A helix surface that mixes greasy and charged side chains poses an awkward problem: a binder has to cover the nonpolar patches without stranding the charges next to them. The site on this DUF3828 domain-containing protein from Bacteroidota is such a surface, bordered by loops, and the binder is a 119-residue nanobody. Every structure and outcome here is computed, and none rests on a binding measurement.

Target sequence: MKNLYLITLILIAFSCNDKKEEKDFNENDKLIIENKKEPKTENVLSEEKTKIQLEDTTSKTYVALKFINDYVANSNKMKEQIGIIEWVNSNQDVSQEFKGELTKMIGDAYESEPEYGLGFDPIFDAQDYPDDGFKLAEFDSISNYLTVEAKTWKGFVIKMKIKEVNNKWLVDGCGVINIPKNKQAQR

Starting nanobody: QVQLVESGGGLVQPGGSLRLSCAASGSTSSIFQMGWYRQAPGEQRESVASMYSGGYTKYADSVKGRFTISRDNAKNTVALQMNSLKPEDTAVYYCHAFDVDLWGAEHYWGQGTQVTVSS

Here is the predicted structure of the unmutated complex.
């Protein structure tokens, strides 16, 4: 990462000395007469566009990462955890469709299997879960589906979906809830 | 815990109408289903109408087309509009709620309200 010649600062590069080194950007630049050809204007516009796109992605996916990691934190409370339906229904960052489907799924399961209900956690799409949380693995900004992956449990992924309602991004799907079967994580 | 309070019962002539209301209070955030049961003297309590949290409804065959269950602006209140009432509808009507979570479920009942359909 640090050696990718971050376009930002180092242009930086005073590097140095090899050429490759030299495209080290920044070092050279401090010095520099930095108005060499490549017009600073074009670099500034390119960096601004990249920064705006990163901020947009971060803003959209933040709600999903907060949701799943807060749910991990609740699950880690063991006997003191808030139950899944109460936890979700009190969450201001979850769509009404998500809340409705979760309750229906669990309620229908109790009508079918009165003693056991659903038998697994539909948010994690599993009976067990990564207790140190998740990070973003992939985001499709056209469809607003994303994949989160466990920080340490290799291969544990969860598909999520977000949507915008009244200028606010909400979690609209997670695990088996409001996620088409062909998009759900393989277990 | 959930508390349920019914209102709206009374005496009405055959062919008349009544509207029952049920308000739920307490820990209501995970109620999956609310509805109405009734019990006539000497009979078993029977389901009349149910509304699921997603808005889906179910009715007993004997009341279908005459009774309508609906939810208030507050999700914790359900009403039963009873039209074309018959003497056979005479019973104590009980509000019911089914509360669910991932590892447990529980049923709650109101104290009941009397509906009498008589000339």
């Amino acid at each position: 990462m640090k050696n990718l010649y971050l376009i930002t600062l180092i242009l930086i590069a005073f590097s140095c000395n090899d050429k490759k080194e030299e495209k080290d950007f920044n070092e050279n630049d401090k010095l520099i007469i930095e108005n060499k050809k490549e017009p600073k204007t074009e670099n500034v516009l390119s960096e601004e566009k990249t920064k705006i796109q990163l901020e947009d992605t971060t803003s959209k996916t933040y709600v999903a990462l907060k949701f799943i990691n807060d749910y991990v934190a609740n699950s880690n409370k063991m006997k003191e955890q808030i139950g899944i339906i109460e936890w979700v229904n009190s969450n201001q960052d979850v769509s009404q469709e998500f809340k409705g489907e979760l309750t229906k799924m669990i309620g229908d399961a109790y009508e079918s299997e009165p003693e056991y209900g659903l038998g697994f956690d539909p948010i994690f799409d599993a009976q067990d879960y990564p207790d140190d949380g998740f990070k973003l693995a992939e985001f499709d900004s056209i469809s607003n589906y994303l994949t989160v992956e466990a920080k340490t449990w290799k291969g544990f992924v969860i598909k999520m979906k977000i949507k915008e309602v009244n200028n606010k991004w909400l979690v609209d799907g997670c695990g088996v809830i409001n996620i088409p079967k062909n998009k759900q994580a393989q277990r | 815990q959930v508390q349920l309070v019914e209102s709206g019962g009374g005496l009405v002539q055959p062919g008349g109408s009544l509207r029952l209301s049920c308000a739920a209070s307490g820990s209501t955030s995970s109620i999956f289903q609310m509805g109405w049961y009734r019990q006539a003297p000497g009979e078993q309590r029977e389901s009349v109408a149910s509304m699921y949290s997603g808005g889906y409804t179910k009715y007993a065959d004997s009341v279908k087309g005459r009774f309508t269950i609906s939810r208030d602006n507050a999700k914790n209140t359900v009403a039963l509009q009873m039209n074309s009432l018959k003497p056979e509808d005479t019973a104590v009507y009980y509000c019911h709620a089914f509360d669910v979570d991932l590892w447990g479920a529980e049923h709650y009942w109101g104290q009941g309200t009397q509906v009498t359909v008589s000339s």

Residues are numbered sequentially along each chain, without an antibody numbering scheme. In the starting model, the binder's Phe32 lies against a target helix that carries Thr103, Lys104, Gly107 and Glu111, and the binder's Tyr52 hydrogen-bonds to that glutamate. CDR3 gathers around the target's Tyr110.

## Variant 1: Y52M

Following Y52M, the complex shows greatly impaired predicted binding. Tyr52, in the binder's CDR2, hydrogen-bonds to the target's Glu111, and methionine has neither a hydroxyl for that bond nor a flat ring. The variant cannot be placed reliably on the target, so blaming those losses is an inference. The starting design remains the running best.

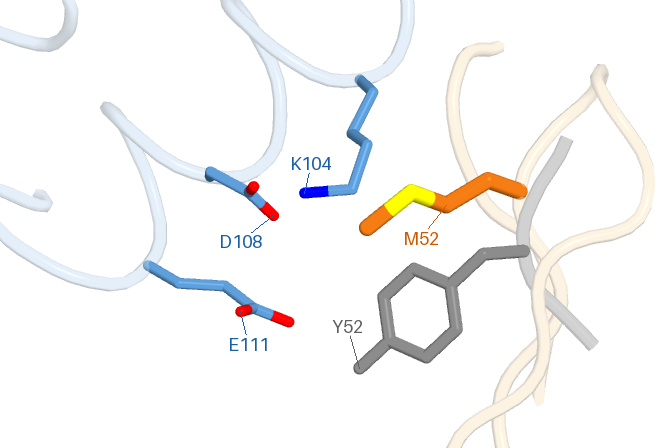
Y52M near the target's Lys104, Asp108 and Glu111, with the old side chain gray, the new one orange and target residues blue. Dashes in these pictures mark polar contacts in a single prediction; the text goes by what most predictions agree on, which may be fewer bonds.

## Variant 2: A105R

The binder with A105R is predicted to be a much weaker hit than the running best. Ala105 in CDR3 rests against the target's Tyr110. With arginine there, no trustworthy pose emerges; plausibly a long, charged side chain does not fit where a methyl group sits. Alanine stays.

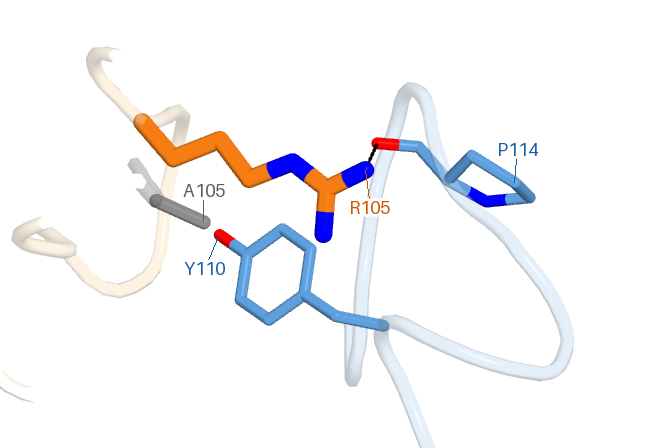
A105R beside the target's Tyr110 and Pro114.

## Variant 3: F32S

The binder is changed by F32S, and the predicted result is impaired binding. Phe32 in CDR1 spreads across the target's Thr103, Lys104, Gly107 and Glu111. Serine is probably too small and polar to cover that stretch, though the variant's pose is too uncertain to show it. The swap is dropped.

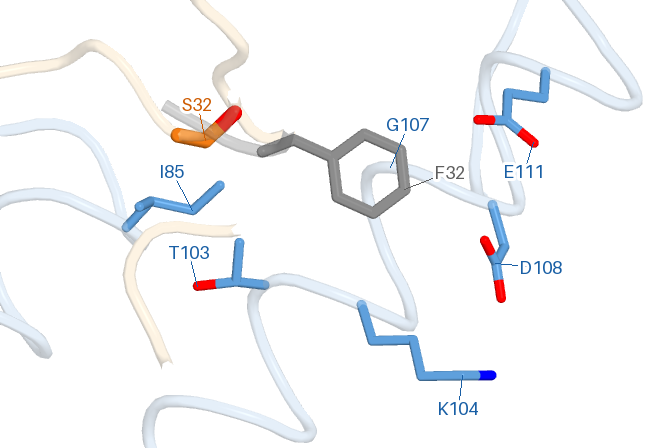
F32S with the target's Ile85, Thr103, Lys104, Gly107 and Glu111.

## Variant 4: G104S

Honestly, the G104S mutant looks like an improvement in the prediction. Glycine and serine at this CDR3 position both make a backbone hydrogen bond to the target's Tyr110. Nearby, the binder's Leu102 gains contact with the target's Ile84, while the binder's Asp101 gives up its own backbone bond to Tyr110. Serine allows fewer backbone shapes than glycine and may steady the loop. This variant becomes the running best.

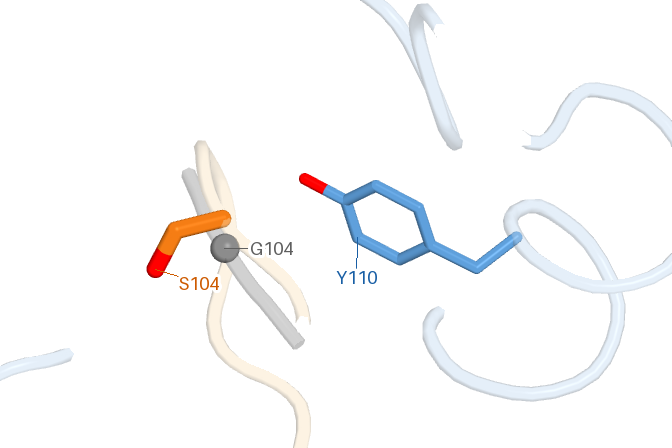
G104S next to the target's Tyr110.

## Variant 5: F32I

After F32I, the complex is predicted to bind less well. Of the target residues under the phenyl ring, isoleucine keeps only Thr103, and the binder's Val100 comes away from the target's Gly107. The binder's Ser29 picks up the target's Glu86, and Asp101 recovers its bond to Tyr110, without making up the difference. Being hydrophobic is apparently not enough here, and the swap is set aside.

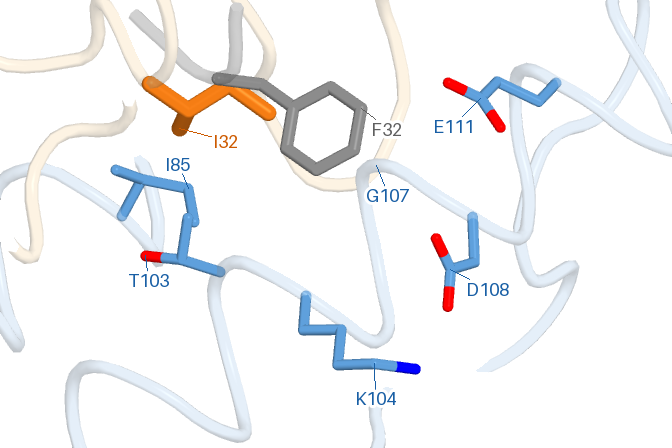
F32I with the target's Thr103, Lys104, Gly107 and Glu111.

## Variant 6: F32L

With F32L, the binder is a far weaker predicted hit than the running best. Leucine touches the target's Ile85, Thr103 and Ile106, leaving Lys104, Gly107 and Glu111, and the nanobody shifts. The binder's Tyr52 gains packing, but its Ser30 and Val100 lose the target's Ile85 and Ile106 respectively. A glycine leaves a shallow spot on a helix, which a flat ring probably covers better than a branched chain. Phe32 stays.

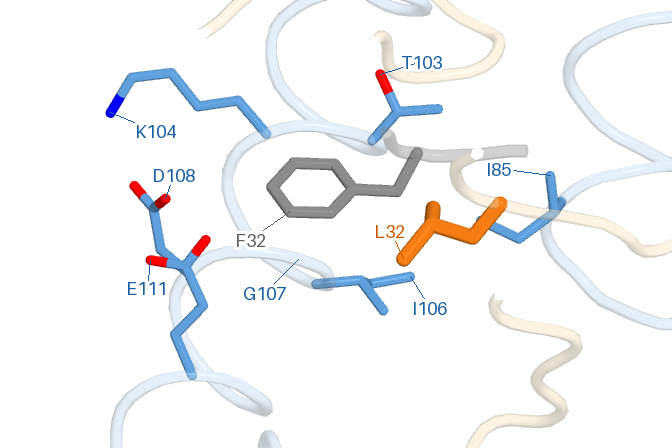
F32L among the target's Ile85, Thr103, Ile106 and Gly107.

## Variant 7: G54N

The swap G54N brings a predicted enhancement of binding. Gly54 in CDR2 has no lasting contact, whereas asparagine reaches the target's Thr103. The binder's Tyr52 also settles on Thr103, its Ser50 hydrogen-bonds to the target's Glu111, and its Phe32 trades Glu111 for Ile85. In CDR1, Ser29 and Ser30 let go of the target's Asn89 and Ile85. The gain may come from seating CDR2 more fully on the helix. The running best is now G54N/G104S.

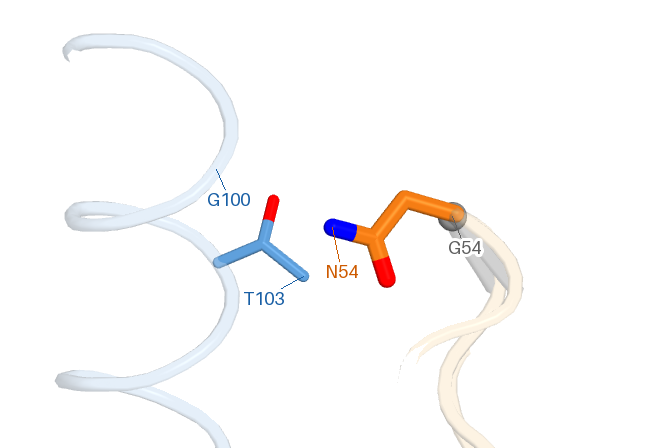
G54N near the target's Gly100 and Thr103, with the old binder laid onto the new pose.

## Variant 8: W103Y

The W103Y mutant looks like a large step backward for predicted binding. In the running best, Trp103 of CDR3 lies on the target loop formed by Gly119, Phe120 and Asp121. Tyrosine only grazes these residues and the target's Tyr110. CDR2 loosens too, with Asn54 leaving Thr103 and Tyr52 losing a bond to the backbone of the target's Asp108. The broader indole seems necessary to reach the loop, and it is retained.

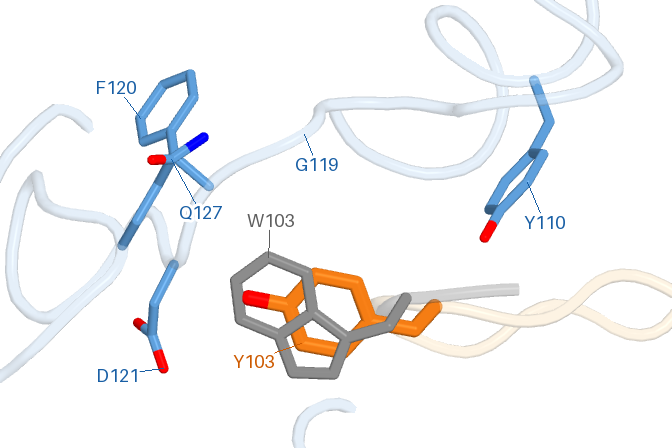
W103Y with the target's Tyr110, Gly119, Phe120 and Asp121.

## Variant 9: S30T

Following S30T, the complex shows improved binding in the model. Neither serine nor threonine at this CDR1 position holds a consistent contact with the target, so the contacts do not explain the gain. The swap is carried forward, making S30T/G54N/G104S the running best.

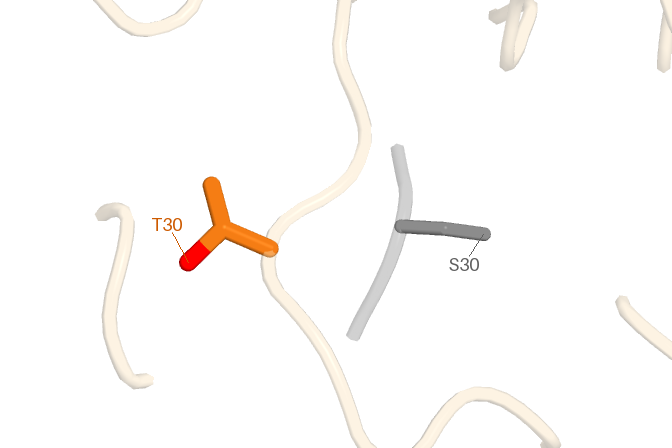
S30T, with the old binder laid onto the new pose and no target residue near enough to draw.

## Variant 10: F32V

The binder carrying F32V is expected to be a much weaker hit than the running best. Phe32 now bridges the target's Ile85, Thr103 and Gly107, while valine reaches only Thr103. The binder's Thr30 and Asp101 gain contacts around Ile85, but its Ser50 loses the target's Glu111, and Tyr52 lifts off Thr103 and Lys104. The ring may help position CDR2 as well as cover the helix. Valine is not kept.

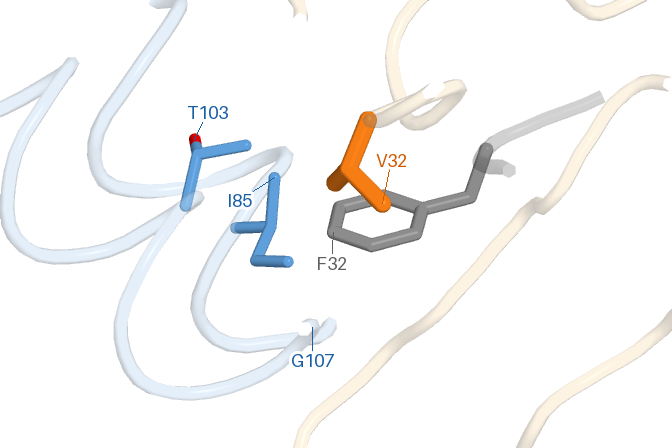
F32V with the target's Ile85, Thr103 and Gly107.

## Variant 11: Y52D

The binder is changed by Y52D, and severe impairment is predicted to follow. By now Tyr52 packs along the target's Thr103, Lys104, Gly107 and Glu111. It also hydrogen-bonds to Asp108 and Glu111 and to the backbone of Gly107 and Asp108. Aspartate sustains none of this, and neighbouring Ser50 and Asn54 lose their partners. It is short, and its negative charge is likely unwelcome near two acidic residues. The running best is unchanged.

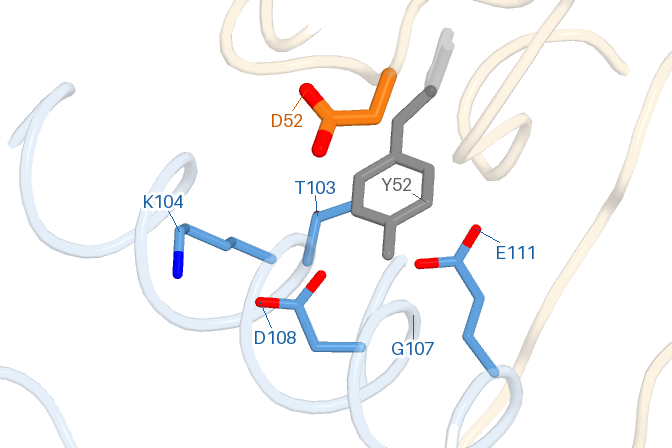
Y52D facing the target's Thr103, Lys104, Gly107, Asp108 and Glu111.

## Variant 12: S104Y

Honestly, the S104Y mutant looks like a step backward in the model. The backbone bond to the target's Tyr110 survives, but the ring adds no steady contact of its own. The target's Glu111 loses its hydrogen bond with the binder's Tyr52 and gains one with the binder's Gln33. Extra bulk may disturb how the nanobody sits, so serine is kept.

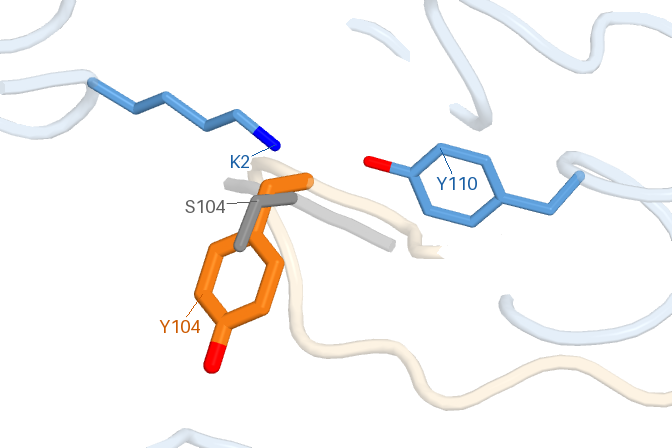
S104Y with the target's Lys2 and Tyr110, the old binder laid onto the new pose.

## Variant 13: W103R

Following W103R, the complex shows sharply impaired predicted binding. The binder's Trp103 rests on the target's Gly119 and Phe120, while the arginine variant has no dependable pose. Arginine could in principle pair with the target's Asp121, but this result and the tyrosine one suggest that broad aromatic surface matters more. Tryptophan stays.

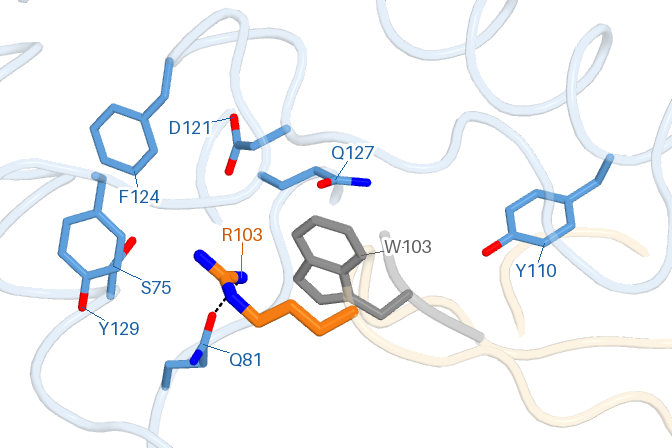
W103R with the target's Tyr110, Asp121, Phe124 and Gln127.

## Variant 14: Y52W

The binder with Y52W comes out as a far weaker predicted hit than the running best. Tryptophan merely brushes the target's Gly107 and Glu111 and makes none of tyrosine's hydrogen bonds. The binder's Val100 also loses the target's Ile106. Aromatic character alone seems insufficient, perhaps because the indole is wider and carries its donor in a different place. The swap is discarded.

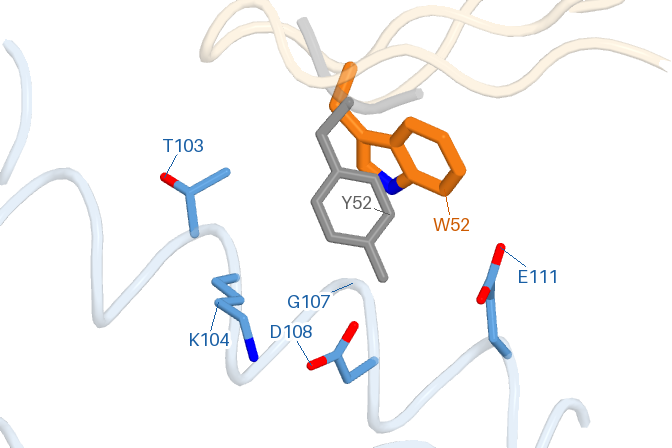
Y52W with the target's Lys104, Gly107, Asp108 and Glu111.

## Variant 15: Y56G

The swap Y56G leads to a predicted impairment of binding. Tyr56 in CDR2 leans on the target's Lys104, whose long aliphatic stem suits a ring. Glycine removes that contact and the pose moves. The binder's Ser50 loses Glu111, Tyr52 leaves Thr103, and Phe32 slides from Ile85 to Glu111. Tyr56 probably braces CDR2 against the helix, and it is retained.

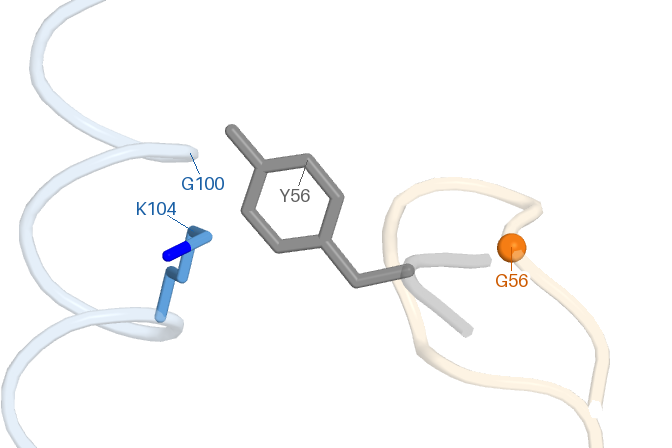
Y56G near the target's Gly100 and Lys104.

## Variant 16: Y52N

The Y52N mutant looks like a major step backward in the prediction. Asparagine keeps no stable hold on the target. The nanobody shifts, with Ser29 and Thr30 meeting the target's Asn89, Ile85 and Glu86, while Ser50 and Asn54 lose Glu111 and Thr103. Since a neutral amide fares very poorly too, charge alone cannot account for the aspartate result. Tyrosine's combination of reach, flat packing and a terminal hydroxyl is the likelier requirement, and the swap is dropped.

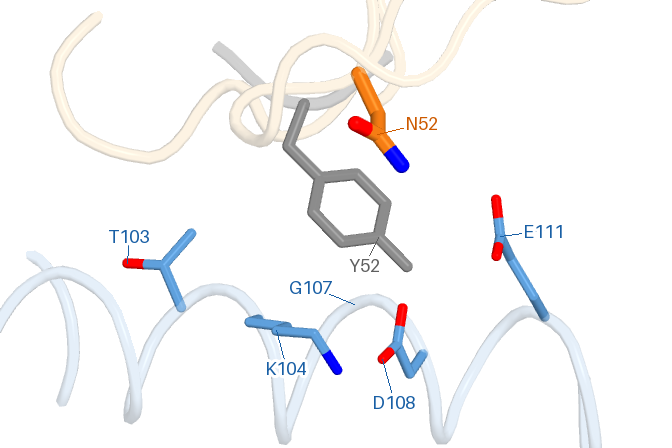
Y52N facing the target's Thr103, Lys104, Gly107, Asp108 and Glu111.

## The resulting design

The best design overall is S30T/G54N/G104S. It is predicted to bind far better than the starting nanobody, and its interface is modelled with confidence.

Final nanobody: QVQLVESGGGLVQPGGSLRLSCAASGSTSTIFQMGWYRQAPGEQRESVASMYSNGYTKYADSVKGRFTISRDNAKNTVALQMNSLKPEDTAVYYCHAFDVDLWSAEHYWGQGTQVTVSS

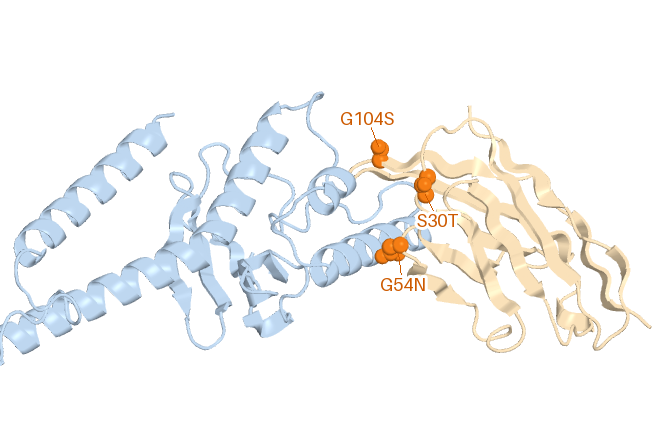
The whole final complex, with the target pale blue, the binder pale orange and the side chains changed by S30T/G54N/G104S as orange spheres.

## What this target wants

The predictions favor aromatic cover of the target helix from Thr103 to Glu111. The binder's Phe32 spans the target's Ile85, Thr103 and Gly107, Tyr52 both packs and hydrogen-bonds, and Tyr56 lies on Lys104. Polar partners complete this face: Asn54 meets Thr103, Ser50 bonds to Glu111, and Lys58 forms salt bridges with Asp108 and Glu111, although positions 50 and 58 are untested.

In CDR3, the models favor tryptophan at 103 against the target's Gly119 and Phe120, with serine at 104 and alanine at 105 beside the target's Tyr110. The binder's Phe98 and Val100 also pack against Tyr110, Leu102 makes a backbone bond to it, and His107 meets the target's Pro114; none of these is probed by a swap.

The predictions argue against smaller or aliphatic residues at binder position 32, any of the tested replacements for Tyr52 or Trp103, removing the ring at 56, and bulky side chains at 104 or 105. The computed gains all come from modest enlargements of glycine or serine around the aromatic anchors, including a threonine at 30 whose benefit remains unexplained.